# A nanobody against a helical patch on a bacterial decarboxylase

The starting design was a nanobody that rested its three binding loops on a largely helical surface of a Bacillales protein, an S-adenosylmethionine decarboxylase or arginine decarboxylase. Every structure here was computed, as was every judgment that binding rose, fell or held steady; nothing was measured.

The target, possibly a single domain of the protein: MYKRILHDGKLCYGKHAMFHLVNCNEHILSIEAVQTFITALVQEIKMVAFGGCQCFRFGEGDEIGLSGVQLIYTSSITIHTNDLHREGYLDVFSCKDFSEDQVTDSINKFFLPERVECQTIFRE

The starting nanobody: ELQLVESGGGLVQAGGSLTVSCAASGRTFSFLGVGWSRQAPGKERELVAGITFDGRTKYADSVKGRFTISRDNAKNTLYLQMNSLKPEDTAMYYCAAWIGFSPERISVERAHYWGQGTQVTVSG

In silico complex, binder last:
């Protein structure tokens, strides 16, 4: 049975948590820092990485930022950032359940943002 | 690639004190957990002390109250202050590093990087 996440009495395929990181420290500007964070986050939420974490700087002017992608055996983690505003947009999508609080705690420890906002959608 | 180089080992009398240091290069030290392990002749390597990237510490029971771990991220340097030394503390002391956020990730089995070691010999 490939739909294994129970939510409101219904089995769902996956849990998709979206995090907005506001006004981070300088780690949000560093490819190495972002890669280290994602690698550590996979371990913290008890997932298993598939392949390496890819992270690249894109854009021009006030749109310059990082895009990071890490496949996991239960789906993926992505992050997109903005250098000028020191903001991040982290997505954790998994067919295995995980704690948003653990993700938020990891974000707070490593990026020290002014605030973190989270929305979760369950994908049927 | 991270390089770890230990220094400060030597011969010291029982009851004395010694500081060993570990210099890191090649990768940003401040994102990593770091620590010390030791290996006495004929014994398995054991964790002595660890410190997370954000400063939380962990000590082996045999050294609690006598040893203090600290890090200076600006100098990419890890320290171990060893007080009230005993002959049982005689060992090769190794610097190590970990990718992860929690103290439970700091163990001999999970180290990502190792130094070459510095010898500490406690006589009398």
């Amino acid at each position: 049975m490939y739909k294994r996440i129970l939510h409101d009495g219904k089995l769902c395929y996956g849990k998709h948590a979206m995090f907005h990181l506001v006004n981070c420290n300088e780690h949000i500007l560093s490819i190495e820092a972002v890669q280290t964070f994602i690698t550590a986050l996979v371990q913290e939420i008890k997932m298993v990485a598939f392949g390496g974490c890819q992270c690249f700087r894109f854009g021009e002017g006030d749109e310059i930022g990082l895009s990071g992608v890490q496949l996991i055996y239960t789906s993926s983690i992505t992050i997109h950032t903005n250098d000028l505003h020191r903001e991040g947009y982290l997505d954790v999508f998994s067919c295995k359940d995980f704690s948003e609080d653990q993700v938020t705690d990891s974000i707070n420890k490593f990026f020290l943002p002014e605030r973190v906002e989270c929305q979760t959608i369950f994908r049927e | 690639e991270l390089q770890l180089v230990e220094s400060g080992g030597g011969l010291v009398q029982a009851g004395g004190s010694l500081t060993v240091s570990c210099a890191a290069s090649g990768r940003t030290f401040s994102f990593l957990g770091v620590g010390w392990s030791r290996q006495a002749p004929g014994k398995e390597r054991e964790l002595v002390a660890g410190i997370t990237f954000d400063g939380r510490t962990k000590y082996a029971d045999s050294v609690k109250g006598r040893f203090t771990i600290s890090r200076d991220n600006a100098k990419n340097t890890l320290y171990l202050q060893m007080n009230s030394l005993k002959p049982e503390d005689t060992a090769m002391y190794y610097c190590a590093a970990w990718i992860g956020f929690s103290p439970e990730r700091i163990s001999v089995e999970r180290a990502h990087y190792w130094g070459q070691g510095t010898q500490v010999t406690v006589s009398g």

Numbering runs sequentially along each chain, without an antibody scheme. In the binder's CDR1, Arg27 and Thr28 made polar contacts with the target's Glu32, while Phe31 lay against a patch stretching from there to Phe110. From CDR2, Phe53 touched target residues Lys109 and Phe110. From CDR3, Ile99 met the target's Thr39, Phe101 covered its Phe37, Ala40, Glu44, Ser106 and Phe110, and Arg105 hydrogen-bonded to its Gln43.

Each variant added one mutation to the best design so far, which I'll call the parent sequence.

## The edge of CDR3

We begin with Pro103 to Glu, at a CDR3 position that had no lasting contact with the target. The change was predicted to help binding, and Glu103 was carried forward. The glutamate found no steady partner either, and the binder's Arg27 stopped packing against target Glu32, so the contacts did not explain the gain.

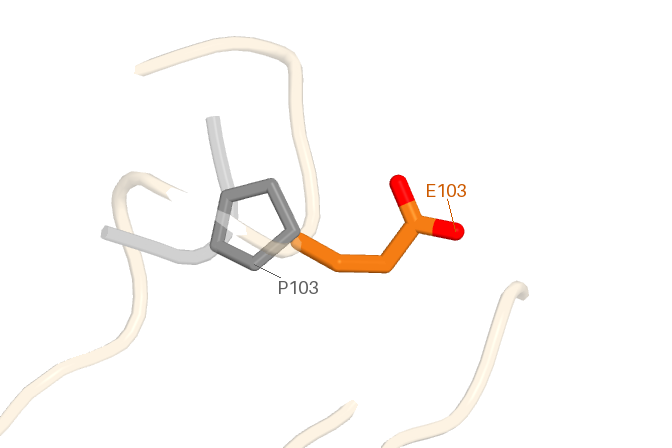
Pro103 to Glu, with the old side chain gray and the new one orange; target residues, blue in these close-ups, are too distant to appear here. Here and below, any dashes link polar atoms that lie close in one sampled model; the text follows the consensus of the predictions, so the two can differ.

## CDR1 and the surface around target Glu32

Next came Phe31 to His, replacing the CDR1 ring that touched the target's His27, Glu32, Ala33, Thr36 and Phe110. Honestly, in the prediction this mutant looked like a large step backward. It could not be placed reliably on the target, so there were no new contacts to read. Histidine is aromatic but smaller and more polar, and I suspect this patch needed a greasier ring.

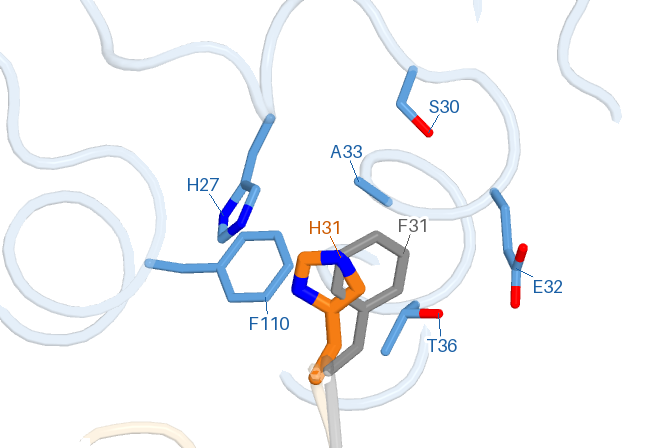
Phe31 to His, overlaid on the parent's pose, among target residues His27, Glu32, Ala33, Thr36 and Phe110.

Thr28 to Lys altered a CDR1 residue that hydrogen-bonded to target Glu32 through its backbone and side chain. Under this variant, the modelled interaction was strongly disfavoured. Lys28 kept only the backbone bond, forming no salt bridge despite its charge, while the binder's Phe53 picked up target His27. Perhaps a long, flexible side chain supported the loop less well than a compact, branched one.

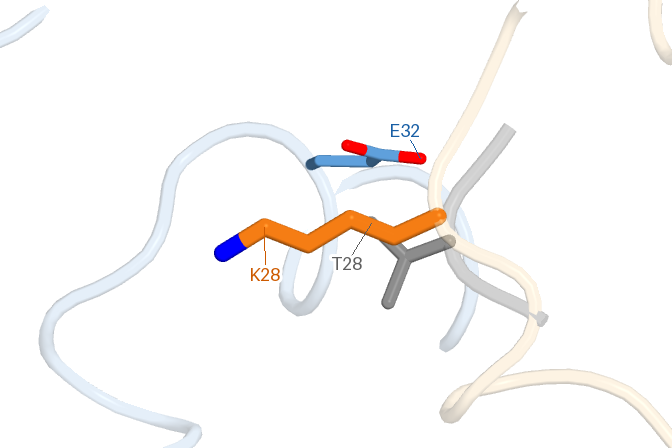
Thr28 to Lys beside the target's Glu32.

Phe31 to Ala put a methyl group where the binder's ring had lain against target His27, Phe110 and their neighbours. The computed verdict was greatly reduced binding. No trustworthy binding arrangement emerged. Alanine is nonpolar, so the likely lesson is that this position needed bulk as well.

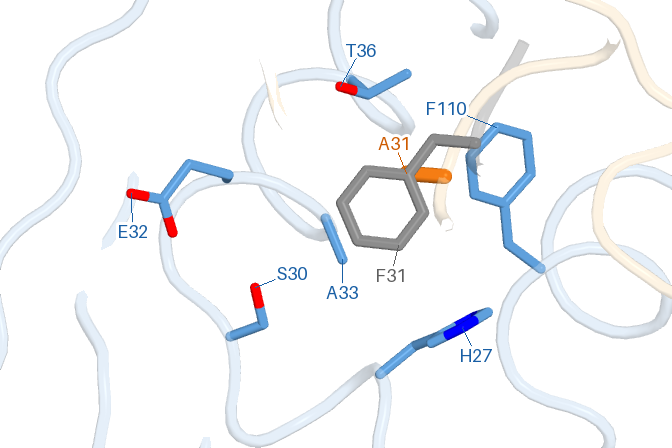
Phe31 to Ala, with the target's His27, Glu32, Ala33, Thr36 and Phe110.

What about Thr28 to Ile, again at the binder's hydrogen-bonding partner for target Glu32? In the model, this variant seemed to bind about as strongly as the parent sequence, which was retained. Ile28 packed against Glu32 without hydrogen bonds, and the binder's Arg27 lost its bond to target Thr36. Isoleucine and threonine both branch at the beta carbon, which suggests that shape mattered more here than the hydroxyl.

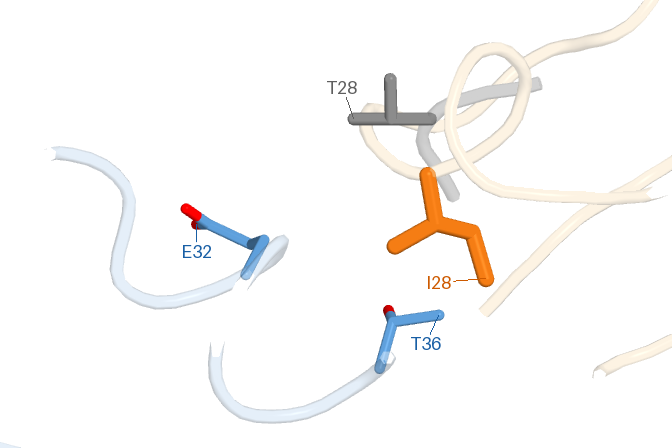
Thr28 to Ile near target residues Glu32 and Thr36.

## CDR3 and CDR1 on either side of target Thr36

Over in CDR3, Ile99 to Phe changed a residue that by then touched the target's Thr39 and Ala40. With Phe99 in place, the binder was predicted to outbind the parent sequence, and the mutation joined Glu103. The ring kept those contacts and reached Thr36 too. Elsewhere, the binder's Arg105 gained packing against target Glu44, and its His112 lost a hydrogen bond to target Gln43. A broad, flat side chain probably covered the small residues of this helix face more fully.

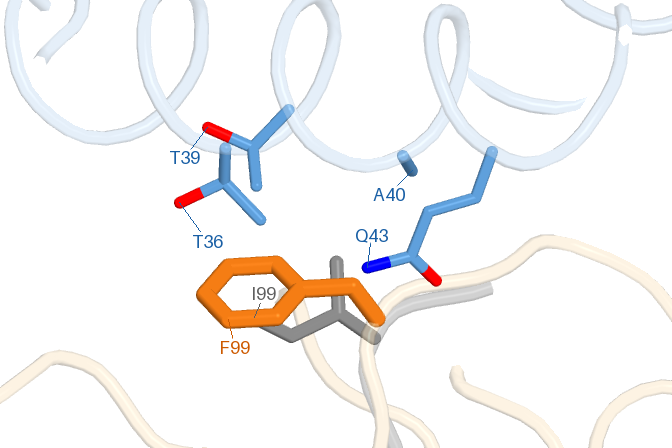
Ile99 to Phe against the target's Thr36, Thr39, Ala40 and Gln43.

Phe31 to Trp enlarged the CDR1 ring that sat among target His27, Glu32, Ala33, Thr36 and Phe110. This change hurt predicted binding. Trp31 held most of the patch but lost His27, while the binder's Ser102 gained a backbone hydrogen bond to target Glu44. The larger ring apparently fitted less neatly, although it cost less than histidine or alanine had.

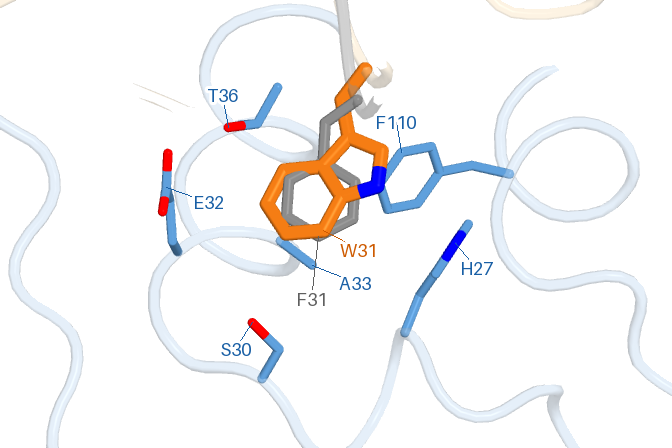
Phe31 to Trp, surrounded by target His27, Glu32, Ala33, Thr36 and Phe110.

Thr28 to Asn offered a different polar group at the CDR1 position bonded to target Glu32. Under this variant, interaction with the target was expected to be heavily disfavoured. The nanobody had no dependable placement. Asparagine can form hydrogen bonds but, like lysine, lacks a beta branch, which fits the idea that shape counted here.

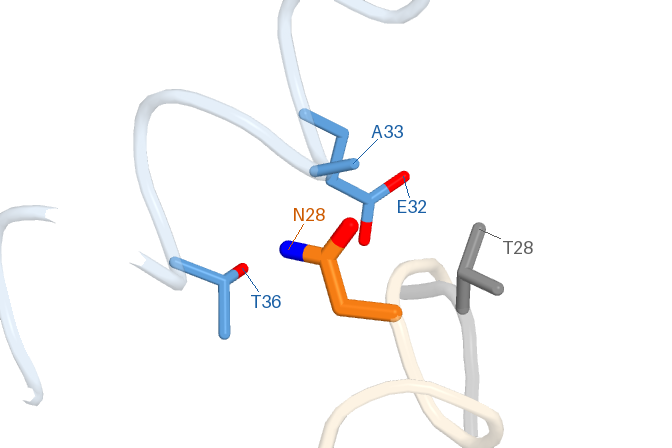
Thr28 to Asn, superimposed on the parent's pose, near target Glu32, Ala33 and Thr36.

Phe31 to Asp swapped the binder's ring, with its contacts from target Glu32 across to Phe110, for a carboxylate. The predicted verdict was sharply reduced binding. Again the model settled on no convincing complex. A short, charged side chain would give up the ring's packing, and might also be repelled by Glu32.

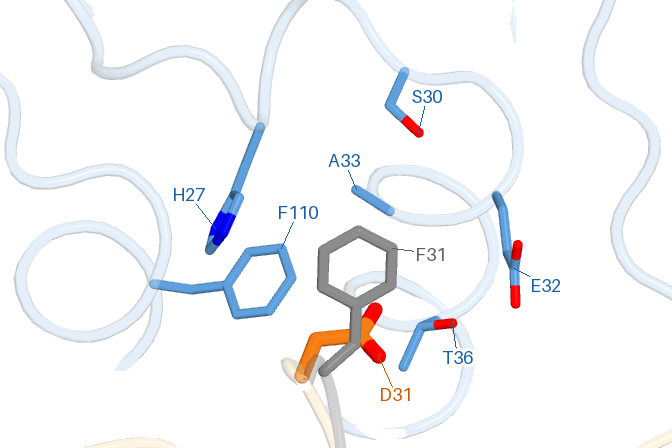
Phe31 to Asp, laid over the parent's pose, with target His27, Glu32, Ala33, Thr36 and Phe110.

Then came Arg27 to Lys in CDR1. In the current parent sequence, the arginine hydrogen-bonded to target Thr36 and no longer made its original salt bridge with Glu32. The variant seemed, by computation, to bind more strongly, so Lys27 was kept alongside Phe99 and Glu103. The lysine packed against Glu32 and formed a salt bridge with it, while the binder's Thr28 lost its hydrogen bonds to that residue. A well-placed charge pair may have been worth more than the bonds given up.

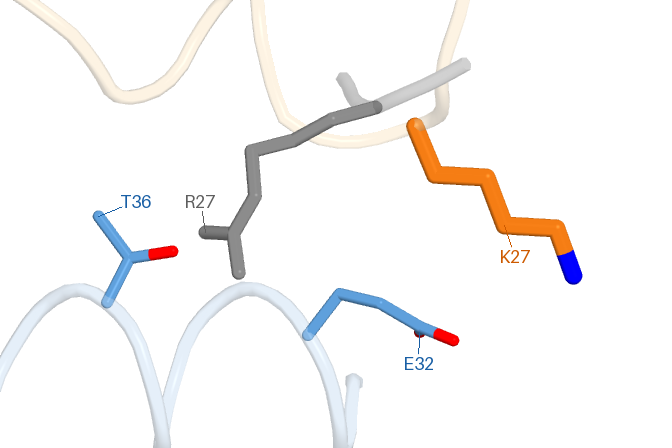
Arg27 to Lys with the target's Glu32 and Thr36.

## CDR3 across the helices

Gly100 to Phe added a ring where CDR3 had only grazed the target's Ala40 and Glu44. With it in place, the modelled binder fell far short of the parent sequence. Phe100 did pack against target Gln43 and Glu44, and the binder's Ser102 gained a hydrogen bond to target Lys109, but neighbouring Phe101 lost contact with Glu44. Glycine may have allowed a loop shape or close approach that the new contacts could not make up for.

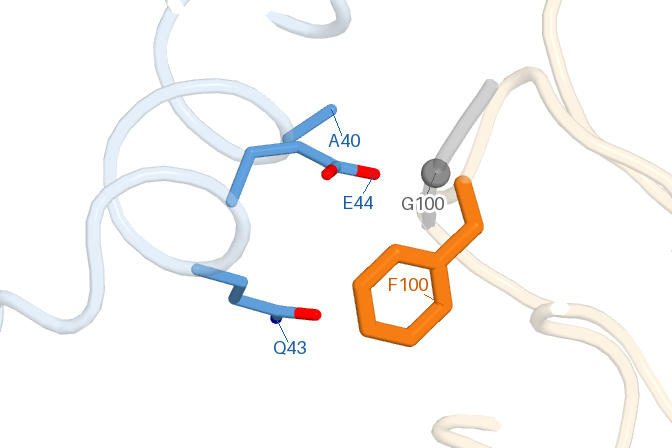
Gly100 to Phe beside target Ala40, Gln43 and Glu44.

Ser102 to Ala removed a hydroxyl from a CDR3 residue that just brushed target Lys109. The change was computed to hurt binding. Alanine brushed Lys109 in much the same way, and the binder's Arg56 was no longer near that like charge. Neither observation accounted for the loss.

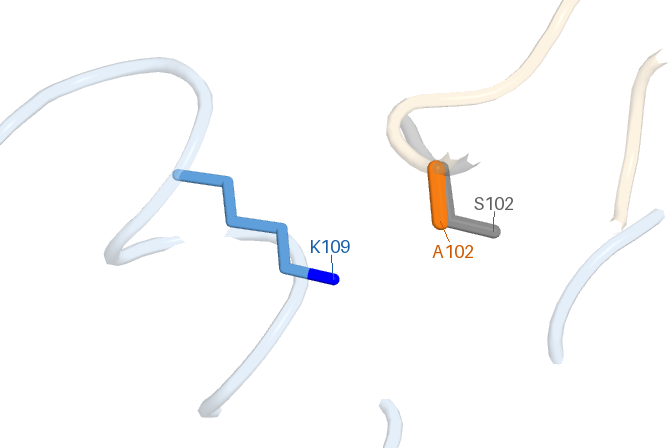
Ser102 to Ala near the target's Lys109.

Phe99 to Met exchanged the binder's ring on target Thr36, Thr39 and Ala40 for a flexible nonpolar chain. Frankly, the modelled mutant looked like a major setback. Its position on the target was too uncertain to read, but the result suggested that greasiness alone could not replace the ring.

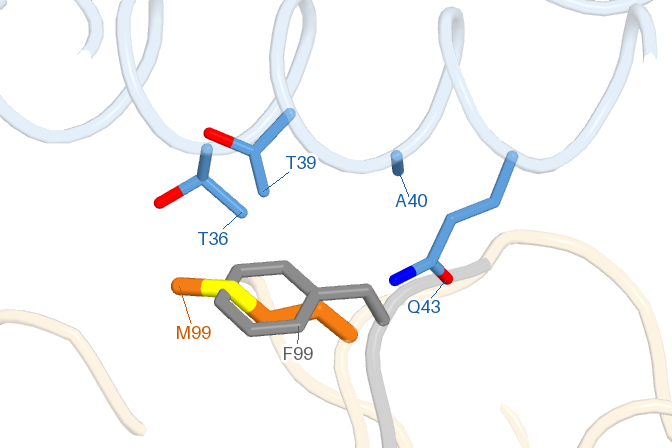
Phe99 to Met with target residues Thr36, Thr39, Ala40 and Gln43.

Phe99 to Ser brought a hydroxyl to that same CDR3 position, facing the target's threonines and Ala40. Under this variant, the predicted interaction was strongly disfavoured. No reliable bound structure came out. Serine was presumably too small and polar to cover the helix face.

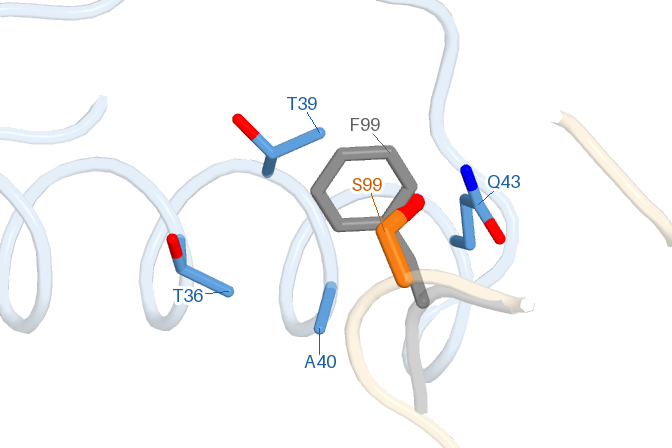
Phe99 to Ser, placed on the parent's pose, by target Thr36, Thr39, Ala40 and Gln43.

Phe99 to Leu put a branched hydrocarbon in place of the binder's ring over target Thr36, Thr39 and Ala40. The verdict was much weaker predicted binding. Leu99 touched Ala40 and Gln43 but neither threonine. Taken with isoleucine, methionine and serine, this pointed to the reach and flatness of phenylalanine as the useful features.

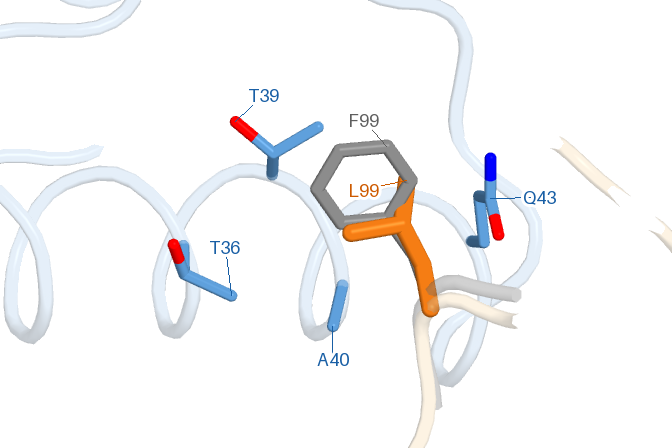
Phe99 to Leu facing the target's Thr36, Thr39, Ala40 and Gln43.

## The flanks formed by CDR2 and CDR3

In CDR2, Phe53 to Trp enlarged a ring that at this stage leaned only on target Phe110. The variant seemed to bind about as strongly as the parent sequence in the prediction, and Phe53 stayed. Trp53 touched the target's His27, Phe110 and Leu112 and hydrogen-bonded to the backbone of its Lys109. There was evidently room for a bigger ring, though the contacts did not reveal why it brought no gain.

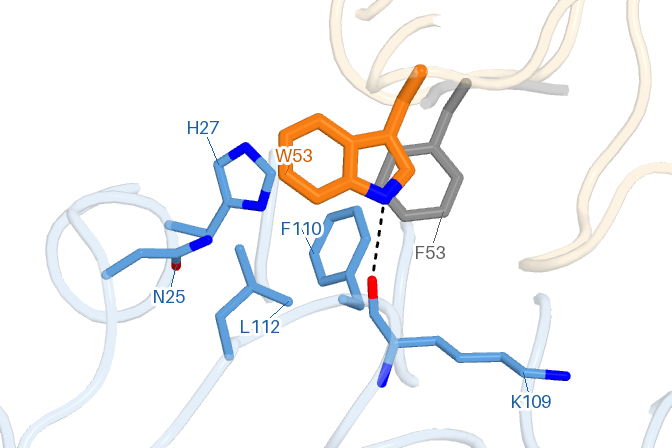
Phe53 to Trp among target Asn25, His27, Lys109, Phe110 and Leu112.

Arg105 to Tyr replaced a CDR3 residue that lay against target Gln43 and Glu44 and formed a salt bridge with the latter. With tyrosine in place, the binder appeared to match the parent sequence in computed binding, so Arg105 remained. Tyr105 preserved the packing and hydrogen-bonded to Glu44, while the binder's Phe99 gained a backbone hydrogen bond to Gln43. A large side chain with a polar tip seemed sufficient, even without a charge.

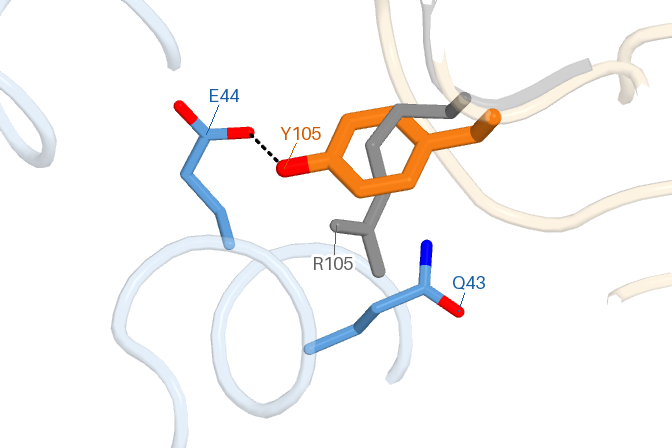
Arg105 to Tyr alongside the target's Gln43 and Glu44.

Arg56 to Tyr removed a positive charge in CDR2 that sat close to the target's positive Lys109. The change was predicted to hurt binding. Tyr56 made no lasting contact with the target. You might have expected relief from repulsion to help, and the contacts left the loss unexplained.

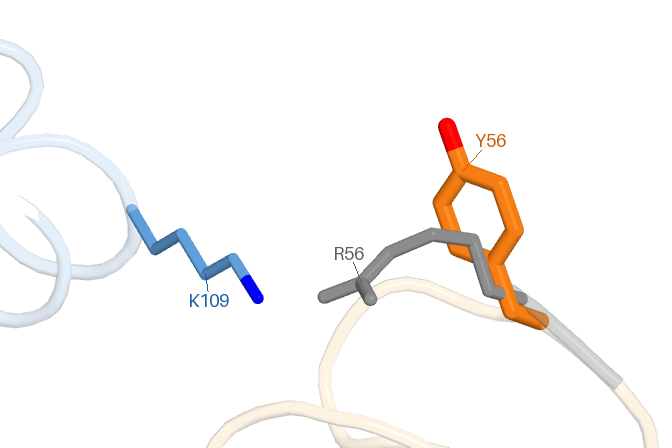
Arg56 to Tyr with the target's Lys109.

## The interface as a whole

The best design combined Arg27 to Lys, Ile99 to Phe and Pro103 to Glu. It was predicted to bind far better than the starting design, with moderate confidence in the modelled interface.

Its sequence: ELQLVESGGGLVQAGGSLTVSCAASGKTFSFLGVGWSRQAPGKERELVAGITFDGRTKYADSVKGRFTISRDNAKNTLYLQMNSLKPEDTAMYYCAAWFGFSEERISVERAHYWGQGTQVTVSG

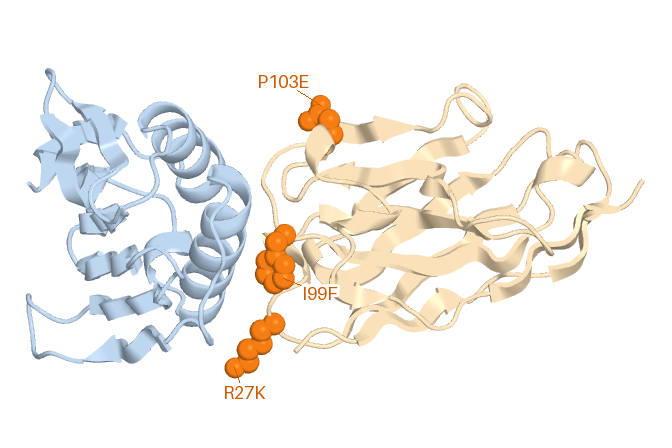
The whole final complex, with the target pale blue, the binder pale orange and the side chains that differ from the start as orange spheres.

So what did this target want? The predictions favoured aromatic rings laid across its helices: the binder's Phe31 on the patch around target Ala33 and Phe110, and its Phe99 over target Thr36, Thr39 and Ala40. Phenylalanine beat every alternative tried at both positions. The binder's Phe101 also packed broadly, and its Leu32 touched target Thr36, though neither was varied.

Around that core, the predictions favoured Lys27 paired with target Glu32, a beta-branched residue at binder position 28, and Glu103 over proline despite its lack of steady contact. They accepted phenylalanine or tryptophan at position 53, and arginine or tyrosine at 105 facing target Glu44.

They argued against small, polar or oversized side chains at binder position 31, against giving up the ring at 99, against lysine or asparagine at 28, and against a bulky ring at Gly100. They also favoured keeping the binder's Ser102 and Arg56, however dispensable their contacts made them look.